The starting design is a helical minibinder of 93 residues set against translation initiation factor IF-1 from Thermus thermophilus. All structures and binding outcomes described here are computational predictions, not measurements.

Target sequence: MAKEKDTIRTEGVVTEALPNATFRVKLDSGPEILAYISGKMRMHYIRILPGDRVVVEITPYDPTRGRIVYRK

Starting binder sequence: GPEAFLDELDSLESNEELAVFFQAFVVEGLFNGLLSPETQREARKYADVLAEKATEELSEEFFASVRDFLRSFARRNPEEAEELAAALREALQ

Co-folded model of the target and the binder:
Amino acid sequence: MAKEKDTIRTEGVVTEALPNATFRVKLDSGPEILAYISGKMRMHYIRILPGDRVVVEITPYDPTRGRIVYRK
Amino acid sequence: GPEAFLDELDSLESNEELAVFFQAFVVEGLFNGLLSPETQREARKYADVLAEKATEELSEEFFASVRDFLRSFARRNPEEAEELAAALREALQ
């Protein structure tokens, strides 16, 4: 049986594009996190730039890392 | 078993793909509770380097170490690797 996923969707603004499909995102709640881009977004060549508003998924067990699931 | 994870790892065609796979490995492993605390500490070292340096700035030896770490994880943790392979396929597809 797969463990139930414990994720939180939240919004933020991209502050920096980092190497290897990684981005720094300042969450509306205040903290800044490192997020990788999902495969679907990579496969569709969606460009993410500083200043873009994104939706990220994070886990409360390590809220400093997450994934970008949508660009607004 | 570890076979699905190892097949996914072996299917990667570039160091760029490996770097993204590794970042997803860390995040999806945390989301699904599949990484021991020791694995989390070890993996974070690689993940931090990958967030700081472009692929061109990193040696082939570094990426070989990343692959070896992932292979070791999968062989030592076959049930977790099997579950994680499914999660990674979904996350990276």

The binder's second helix lies across the target's strands. Its Ala24, Val27 and Glu28 meet target Tyr36, Glu28 forms a salt bridge with target Arg67, and Phe31 rests on target Thr7, Glu57, Ile58 and Thr59. From the third helix, Arg44 and Asp48 pair with target Asp62 and Arg65, respectively. The binder's backbone also hydrogen-bonds to target Asn20, Gly39 and Lys40. Each step mutates the best design so far, called the incumbent.

## Step 1

With valine 20 to glutamine introduced, the binder's predicted affinity rises, and the mutation is kept. Both side chains only graze target Asn20, Ala21 and Arg42. Glutamine may better suit these largely polar surroundings, and a backbone hydrogen bond appears between binder Leu92 and target Arg42.

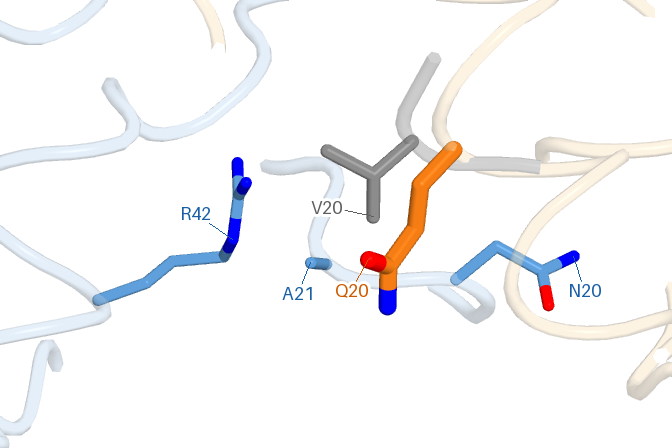
Valine 20 to glutamine beside target Asn20, Ala21 and Arg42, with the old side chain gray, the new one orange and target residues blue. Throughout, dashed lines are the polar contacts of just the one model drawn; the text follows the consensus of the predictions, so the two can differ.

## Step 2

It seems that valine 27 to threonine with leucine 30 to isoleucine is unfavorable to predicted binding. Thr27 retains target Tyr36 and Gly66 but loses Arg65, while Ile30 still meets target Asp62. Target Arg65 gains contacts with binder Gln23 and Val26 but loses its salt bridge to binder Asp48, possibly a poor exchange. The incumbent stands.

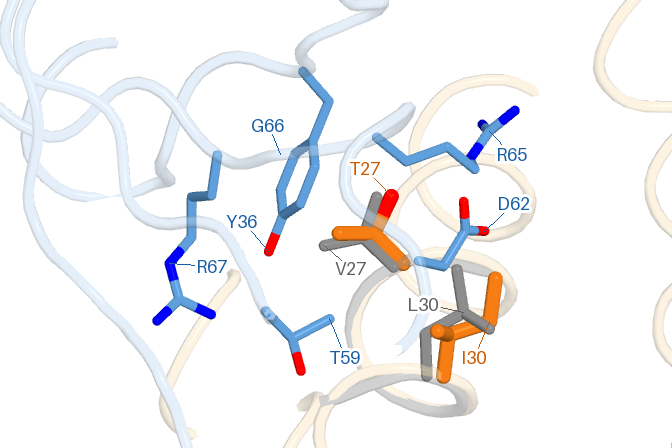
Valine 27 to threonine and leucine 30 to isoleucine near target Tyr36, Asp62 and Arg65.

## Step 3

Two mutations are made: valine 27 to threonine and phenylalanine 31 to leucine. The predicted outcome is an improvement, and both are carried forward. Leu31 keeps the ring's contacts with target Thr7, Ile58, Thr59 and Arg67 but leaves Glu57, perhaps sparing that carboxylate a nonpolar neighbor. Thr27 sits as in step 2, and this time the binder's Asp48 salt bridge survives. Neither mutation is tested alone.

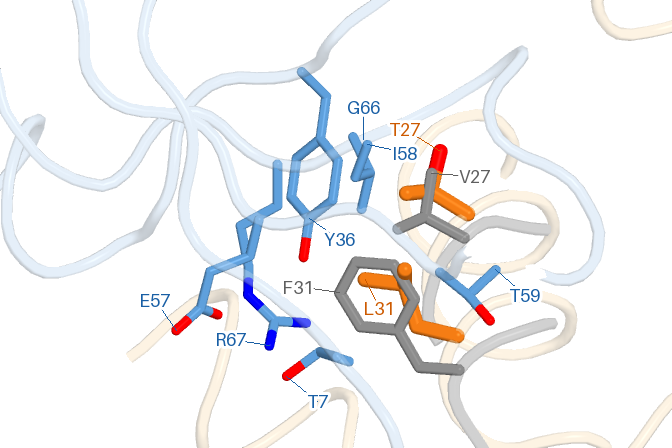
Valine 27 to threonine and phenylalanine 31 to leucine near target Thr7, Tyr36, Glu57 and Ile58.

## Step 4

Put simply, glutamine 23 to phenylalanine with leucine 30 to isoleucine is predicted to make the binder stick less tightly. Phe23 lies against target Asn20 and Thr22 but cannot replace glutamine's hydrogen bond to target Arg65. Ile30 also loses that arginine, and binder Arg44 loses its salt bridge to target Asp62. These losses may outweigh the ring's packing.

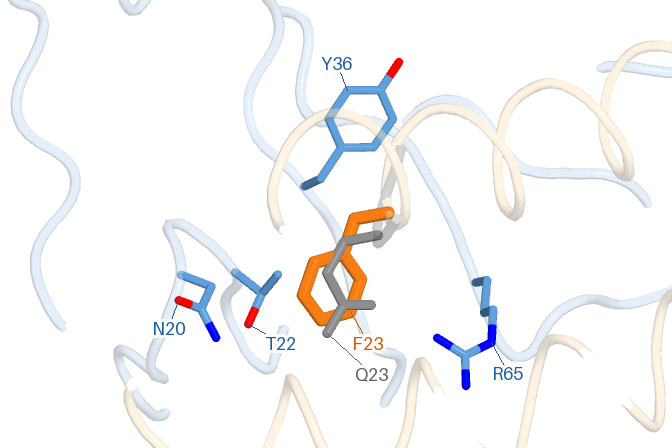
Glutamine 23 to phenylalanine near target Asn20, Thr22 and Arg65.

## Step 5

Glutamine 23 to phenylalanine is evaluated with alanine 47 to glutamate. This binder is predicted to bind more weakly than the incumbent. Glu47 reaches target Leu34 and forms a salt bridge with target Arg65, which loses its hydrogen bond from binder position 23. Binder Gln20 shifts its contacts, and binder Leu31 leaves target Thr59. These mixed changes offer no clear cause.

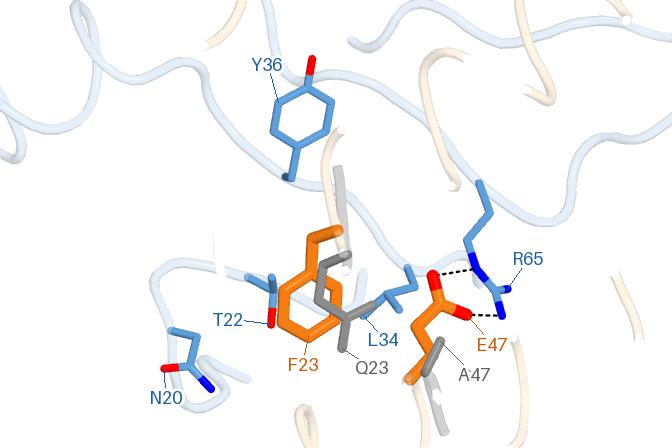
Glutamine 23 to phenylalanine and alanine 47 to glutamate near target Thr22, Leu34 and Arg65.

## Step 6

The consequence of leucine 31 to serine is greatly weakened predicted binding, with no reliable placement of the binder. Leucine covers target Thr7, Ile58, Thr59 and Arg67, and serine is probably too short and polar to do the same. This single mutation points to position 31 as a hydrophobic anchor.

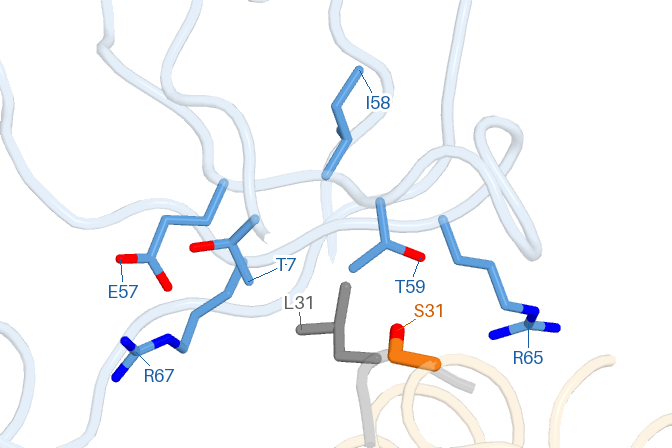
Leucine 31 to serine near target Thr7, Ile58, Thr59 and Arg67.

## Step 7

With alanine 54 to phenylalanine and leucine 92 to lysine introduced, predicted affinity holds about steady, and the incumbent stays. Phe54 settles against target Pro19, which alanine only brushes, while Lys92, like leucine, makes only glancing contact. Both positions appear peripheral, although opposing effects could cancel.

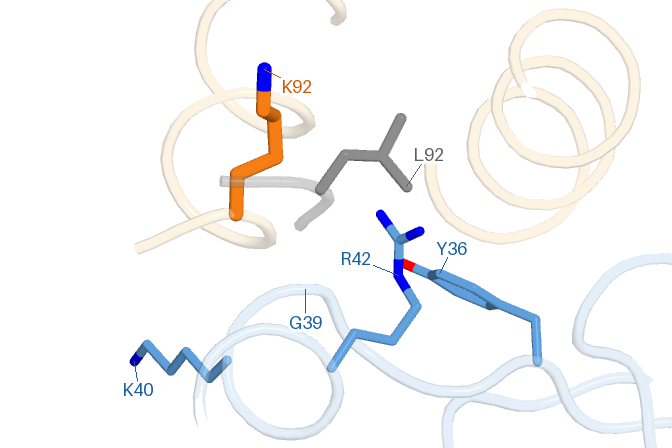
Leucine 92 to lysine near target Gly39, Lys40 and Arg42.

## Step 8

Placed in the incumbent, aspartate 48 to tryptophan with alanine 54 to isoleucine seems unfavorable to modelled binding. Trp48 gives up the salt bridge to target Arg65 and scarcely reaches target Leu34. Ile54 rests on target Pro19, much as phenylalanine does in step 7, so the lost charge pair is the likelier cause.

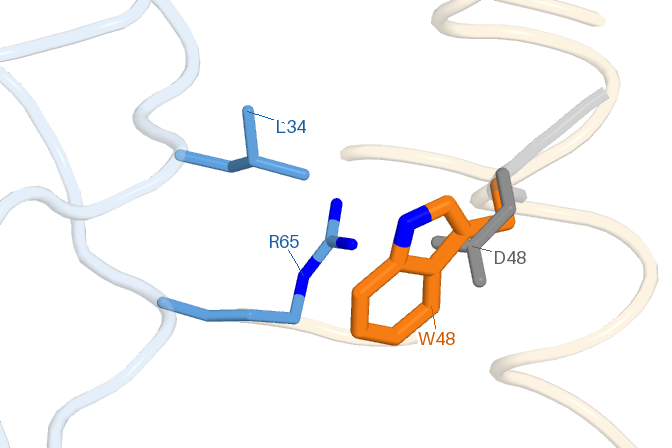
Aspartate 48 to tryptophan near target Leu34 and Arg65.

## Step 9

The binder receives alanine 47 to tyrosine and leucine 92 to asparagine. The outcome is a decline in predicted binding. Tyr47 adds packing against target Leu34 and Arg65, while position 92 remains marginal. Binder Gln23 switches its hydrogen bond from target Arg65 to Thr22, and binder Gln20 loses packing, suggesting that the ring may disturb the nearby interface.

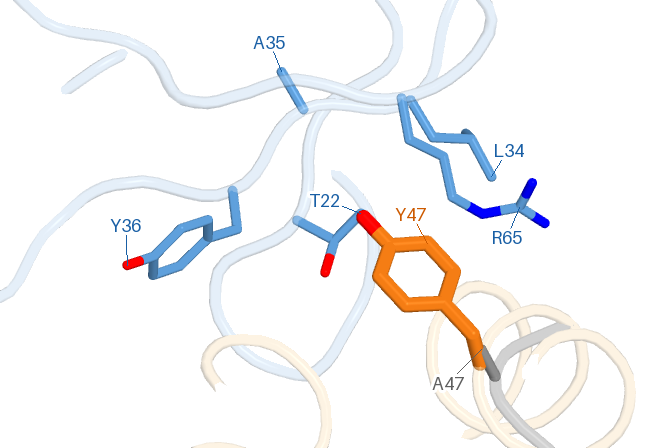
Alanine 47 to tyrosine near target Thr22, Leu34 and Arg65.

## Step 10

In short, threonine 27 to tyrosine with leucine 31 to lysine is expected to loosen the binder's hold. Tyr27 reaches well beyond threonine's footprint and hydrogen-bonds to target Glu57. Lys31 forms a salt bridge with that glutamate, but abandons target Ile58 and Thr59 and brings positive charge near target Arg67. The new polar bonds apparently fail to offset lost nonpolar packing and repulsion.

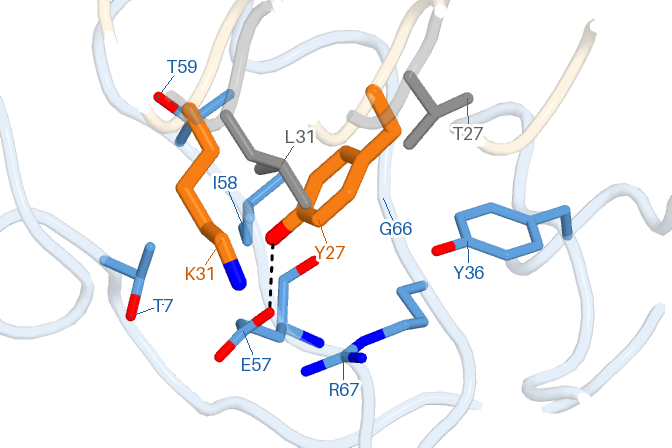
Threonine 27 to tyrosine and leucine 31 to lysine near target Glu57, Ile58 and Arg67.

## Step 11

Leucine 30 to isoleucine is evaluated with glutamate 82 to arginine. This binder is predicted to bind slightly more strongly and becomes the incumbent. Ile30 keeps leucine's contacts with target Asp62 and Arg65, and position 82 has no lasting contact in either form. Binder Thr27 now meets target Arg65, and binder Arg44 hydrogen-bonds to target Thr64. These adjustments may explain the small gain, which cannot be assigned to either mutation.

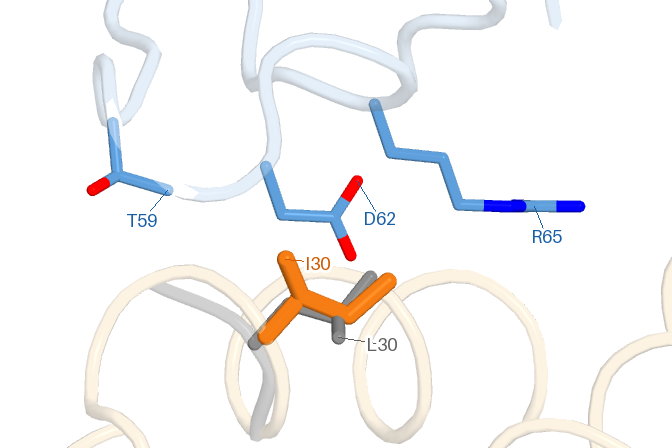
Leucine 30 to isoleucine near target Thr59, Asp62 and Arg65.

## Step 12

The predicted consequence of valine 26 to glycine with glutamate 80 to phenylalanine is weakened binding. Glycine removes valine's packing against target Arg65 and may destabilize the helix. Position 80 stays off the interface, and the packing and hydrogen bond gained in step 11 disappear.

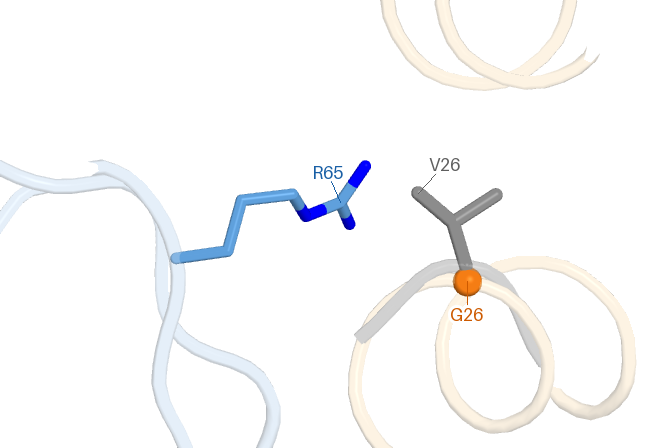
Valine 26 to glycine beside target Arg65.

## Step 13

With glutamate 16 to alanine, glutamine 23 to phenylalanine and alanine 47 to glutamate introduced, computed affinity rises, and all three are kept. Phe23 trades the hydrogen bond to target Arg65 for packing against target Asn20 and Thr22. Glu47 supplies that arginine with a salt bridge and lies against target Leu34.

The same pair fares worse in step 5, where Ala16, Ile30 and Arg82 are absent from the binder, so its value seems to depend on context. Position 16 makes no stable target contact before or after, leaving its role unexplained.

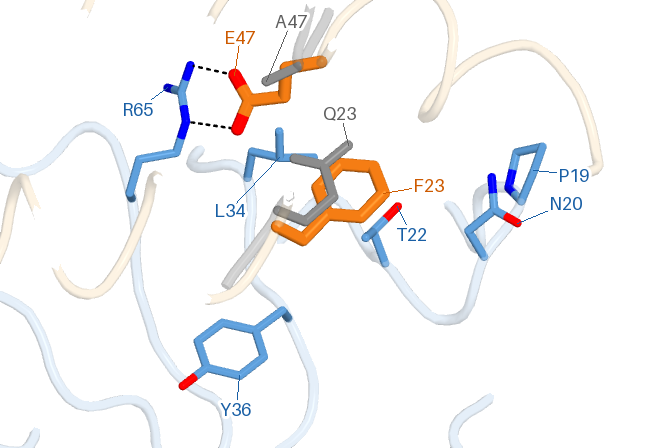
Glutamine 23 to phenylalanine and alanine 47 to glutamate near target Asn20, Thr22, Leu34 and Arg65.

## Step 14

It appears that asparagine 32 to glutamine with alanine 51 to isoleucine is unfavorable to predicted binding. Position 32 keeps its contact with target Lys5, and Ile51 presses against target Leu18 and Leu34. Binder Thr27 and Leu31 lose target Arg65 and Thr7, respectively, so added bulk at position 51 may shift the central helix.

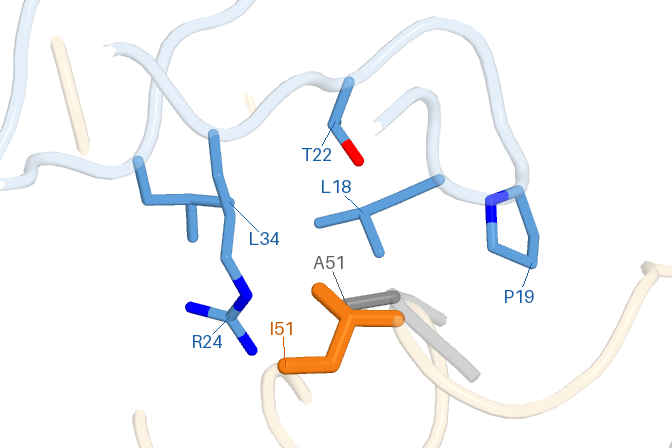
Alanine 51 to isoleucine near target Leu18, Pro19 and Leu34.

## Step 15

The mutations here are glutamate 28 to leucine and isoleucine 30 to glycine. The outcome is a steep decline in predicted binding, with no dependable bound arrangement. Leucine cannot reproduce the salt bridges from Glu28 to target Lys5 and Arg67, or its hydrogen bond to target Tyr36. Glycine removes the side chain resting on target Asp62 and Arg65. Either loss could be responsible.

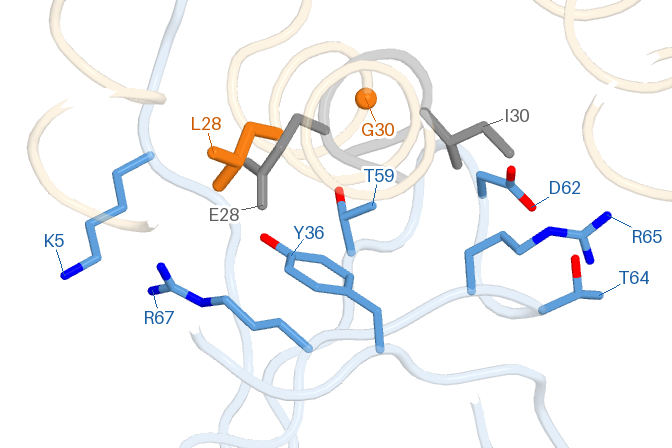
Glutamate 28 to leucine and isoleucine 30 to glycine near target Lys5, Tyr36, Asp62 and Arg67.

## Step 16

Put plainly, glutamate 28 to lysine with leucine 50 to phenylalanine is predicted to make the binder stick far less tightly. No trustworthy complex emerges. Lysine would put positive charge beside target Lys5 and Arg67, plausibly turning attraction into repulsion. Binder Leu50 bonds to target Asn20 through its backbone, which a larger side chain might also displace.

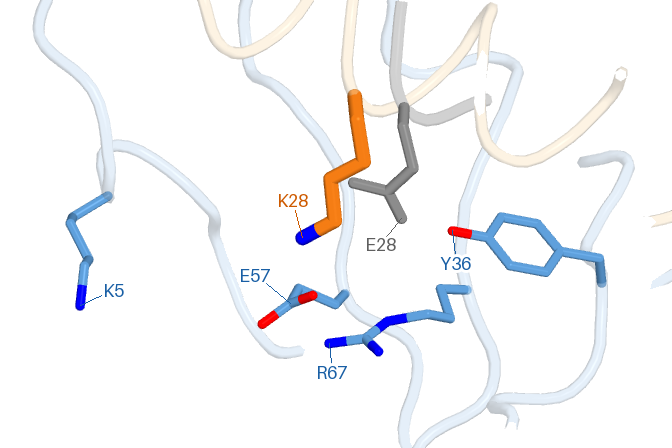
Glutamate 28 to lysine near target Lys5, Tyr36 and Arg67.

## Step 17

Isoleucine 30 to asparagine is evaluated with leucine 50 to valine. This binder is predicted to bind far more weakly than the incumbent, and its position on the target is uncertain. Asparagine may pack poorly against target Asp62 and Arg65, while valine, a weaker helix former than leucine, may disturb the backbone bond to target Asn20. The effects cannot be separated.

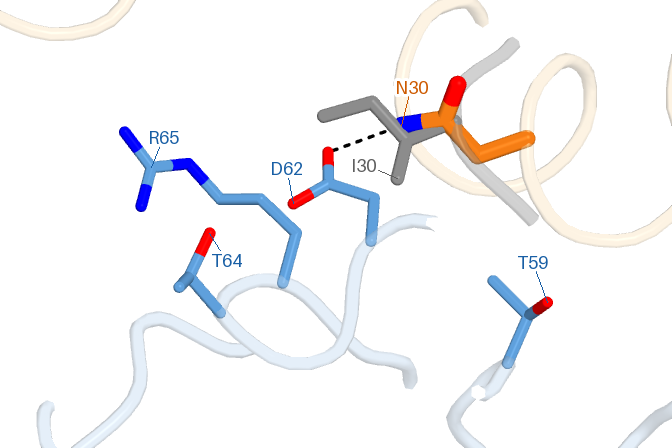
Isoleucine 30 to asparagine near target Asp62 and Arg65.

## Step 18

The result of alanine 51 to histidine with alanine 54 to serine is weakened modelled binding. His51 reaches target Leu18 and Leu34, while binder Glu47 loses its packing against the latter. Ser54, like alanine, only skims target Pro19 and Asn20. As in step 14, crowding at position 51 is a plausible cause.

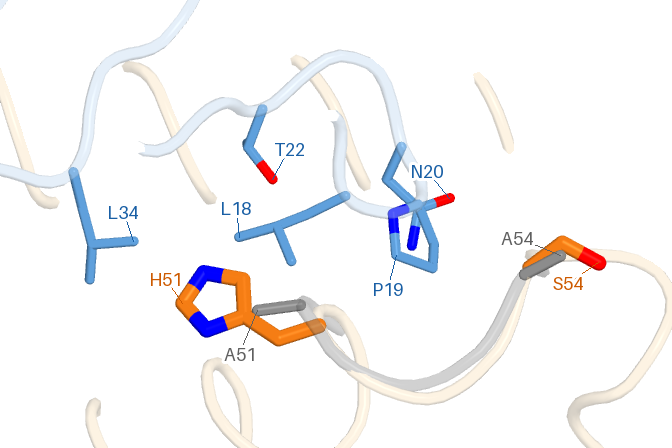
Alanine 51 to histidine and alanine 54 to serine near target Leu18, Pro19 and Leu34.

## Step 19

With alanine 51 to tryptophan introduced, predicted affinity falls sharply, and the binder cannot be placed with confidence. Alanine lightly touches target Leu18 and Pro19, in a space probably too narrow for an indole ring. This isolated mutation supports the size limit suggested by isoleucine and histidine.

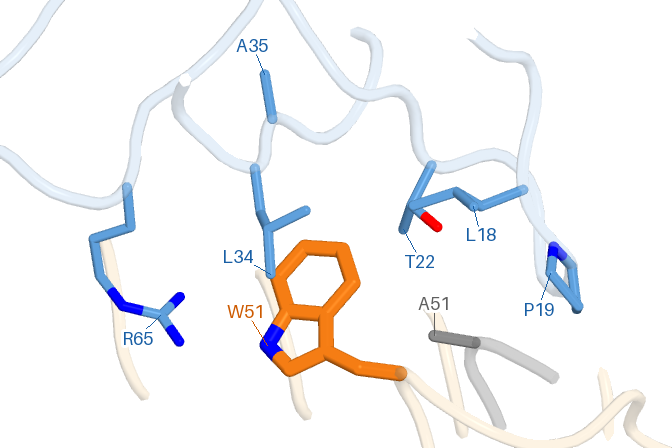
Alanine 51 to tryptophan near target Leu18, Pro19 and Leu34.

## The final design and what the target favors

The best design is the incumbent from step 13: GPEAFLDELDSLESNAELAQFFFAFVTEGILNGLLSPETQREARKYEDVLAEKATEELSEEFFASVRDFLRSFARRNPEEARELAAALREALQ

It differs from the start by Ala16, Gln20, Phe23, Thr27, Ile30, Leu31, Glu47 and Arg82. Its predicted binding is far better than that of the starting design, although confidence in the modelled interface is moderate.

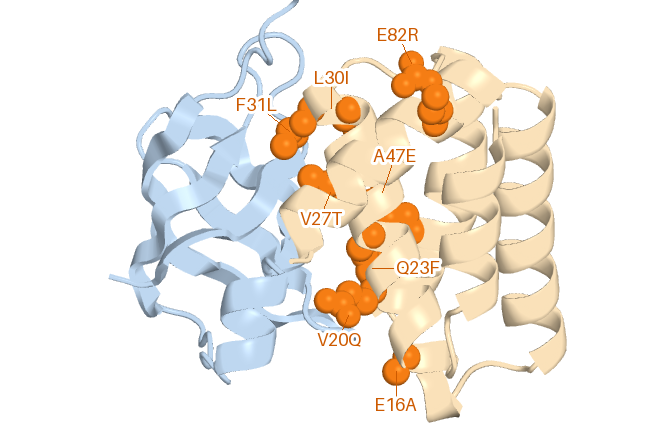
The final complex, with the target pale blue, the binder pale orange and side chains that differ from the start as orange spheres.

The predictions favor an interface carried by the binder's second helix. Position 31 suits a hydrophobic side chain such as leucine against target Thr7, Ile58 and Thr59. On the evidence of paired mutations, position 28 suits a carboxylate facing target Lys5, Tyr36 and Arg67, position 30 a branched aliphatic residue, and position 27 a compact one against target Tyr36. At the edge, position 20 favors glutamine over valine.

From the third helix, the predictions favor an acidic partner for target Arg65 at position 47 or 48, and a residue as small as alanine at 51. The best design also retains backbone bonds from positions 50 and 53 to target Asn20. Its Phe23 and Glu47 are favored only in the company of other mutations.

The changes to avoid, on these predictions, are small polar or positive residues at binder position 31, bulk at 51, and probably loss of the charge at 28 or of the packing at 26 and 30. Larger side chains often add contacts here without improving predicted binding, so preserving the central fit appears to matter more than enlarging the interface.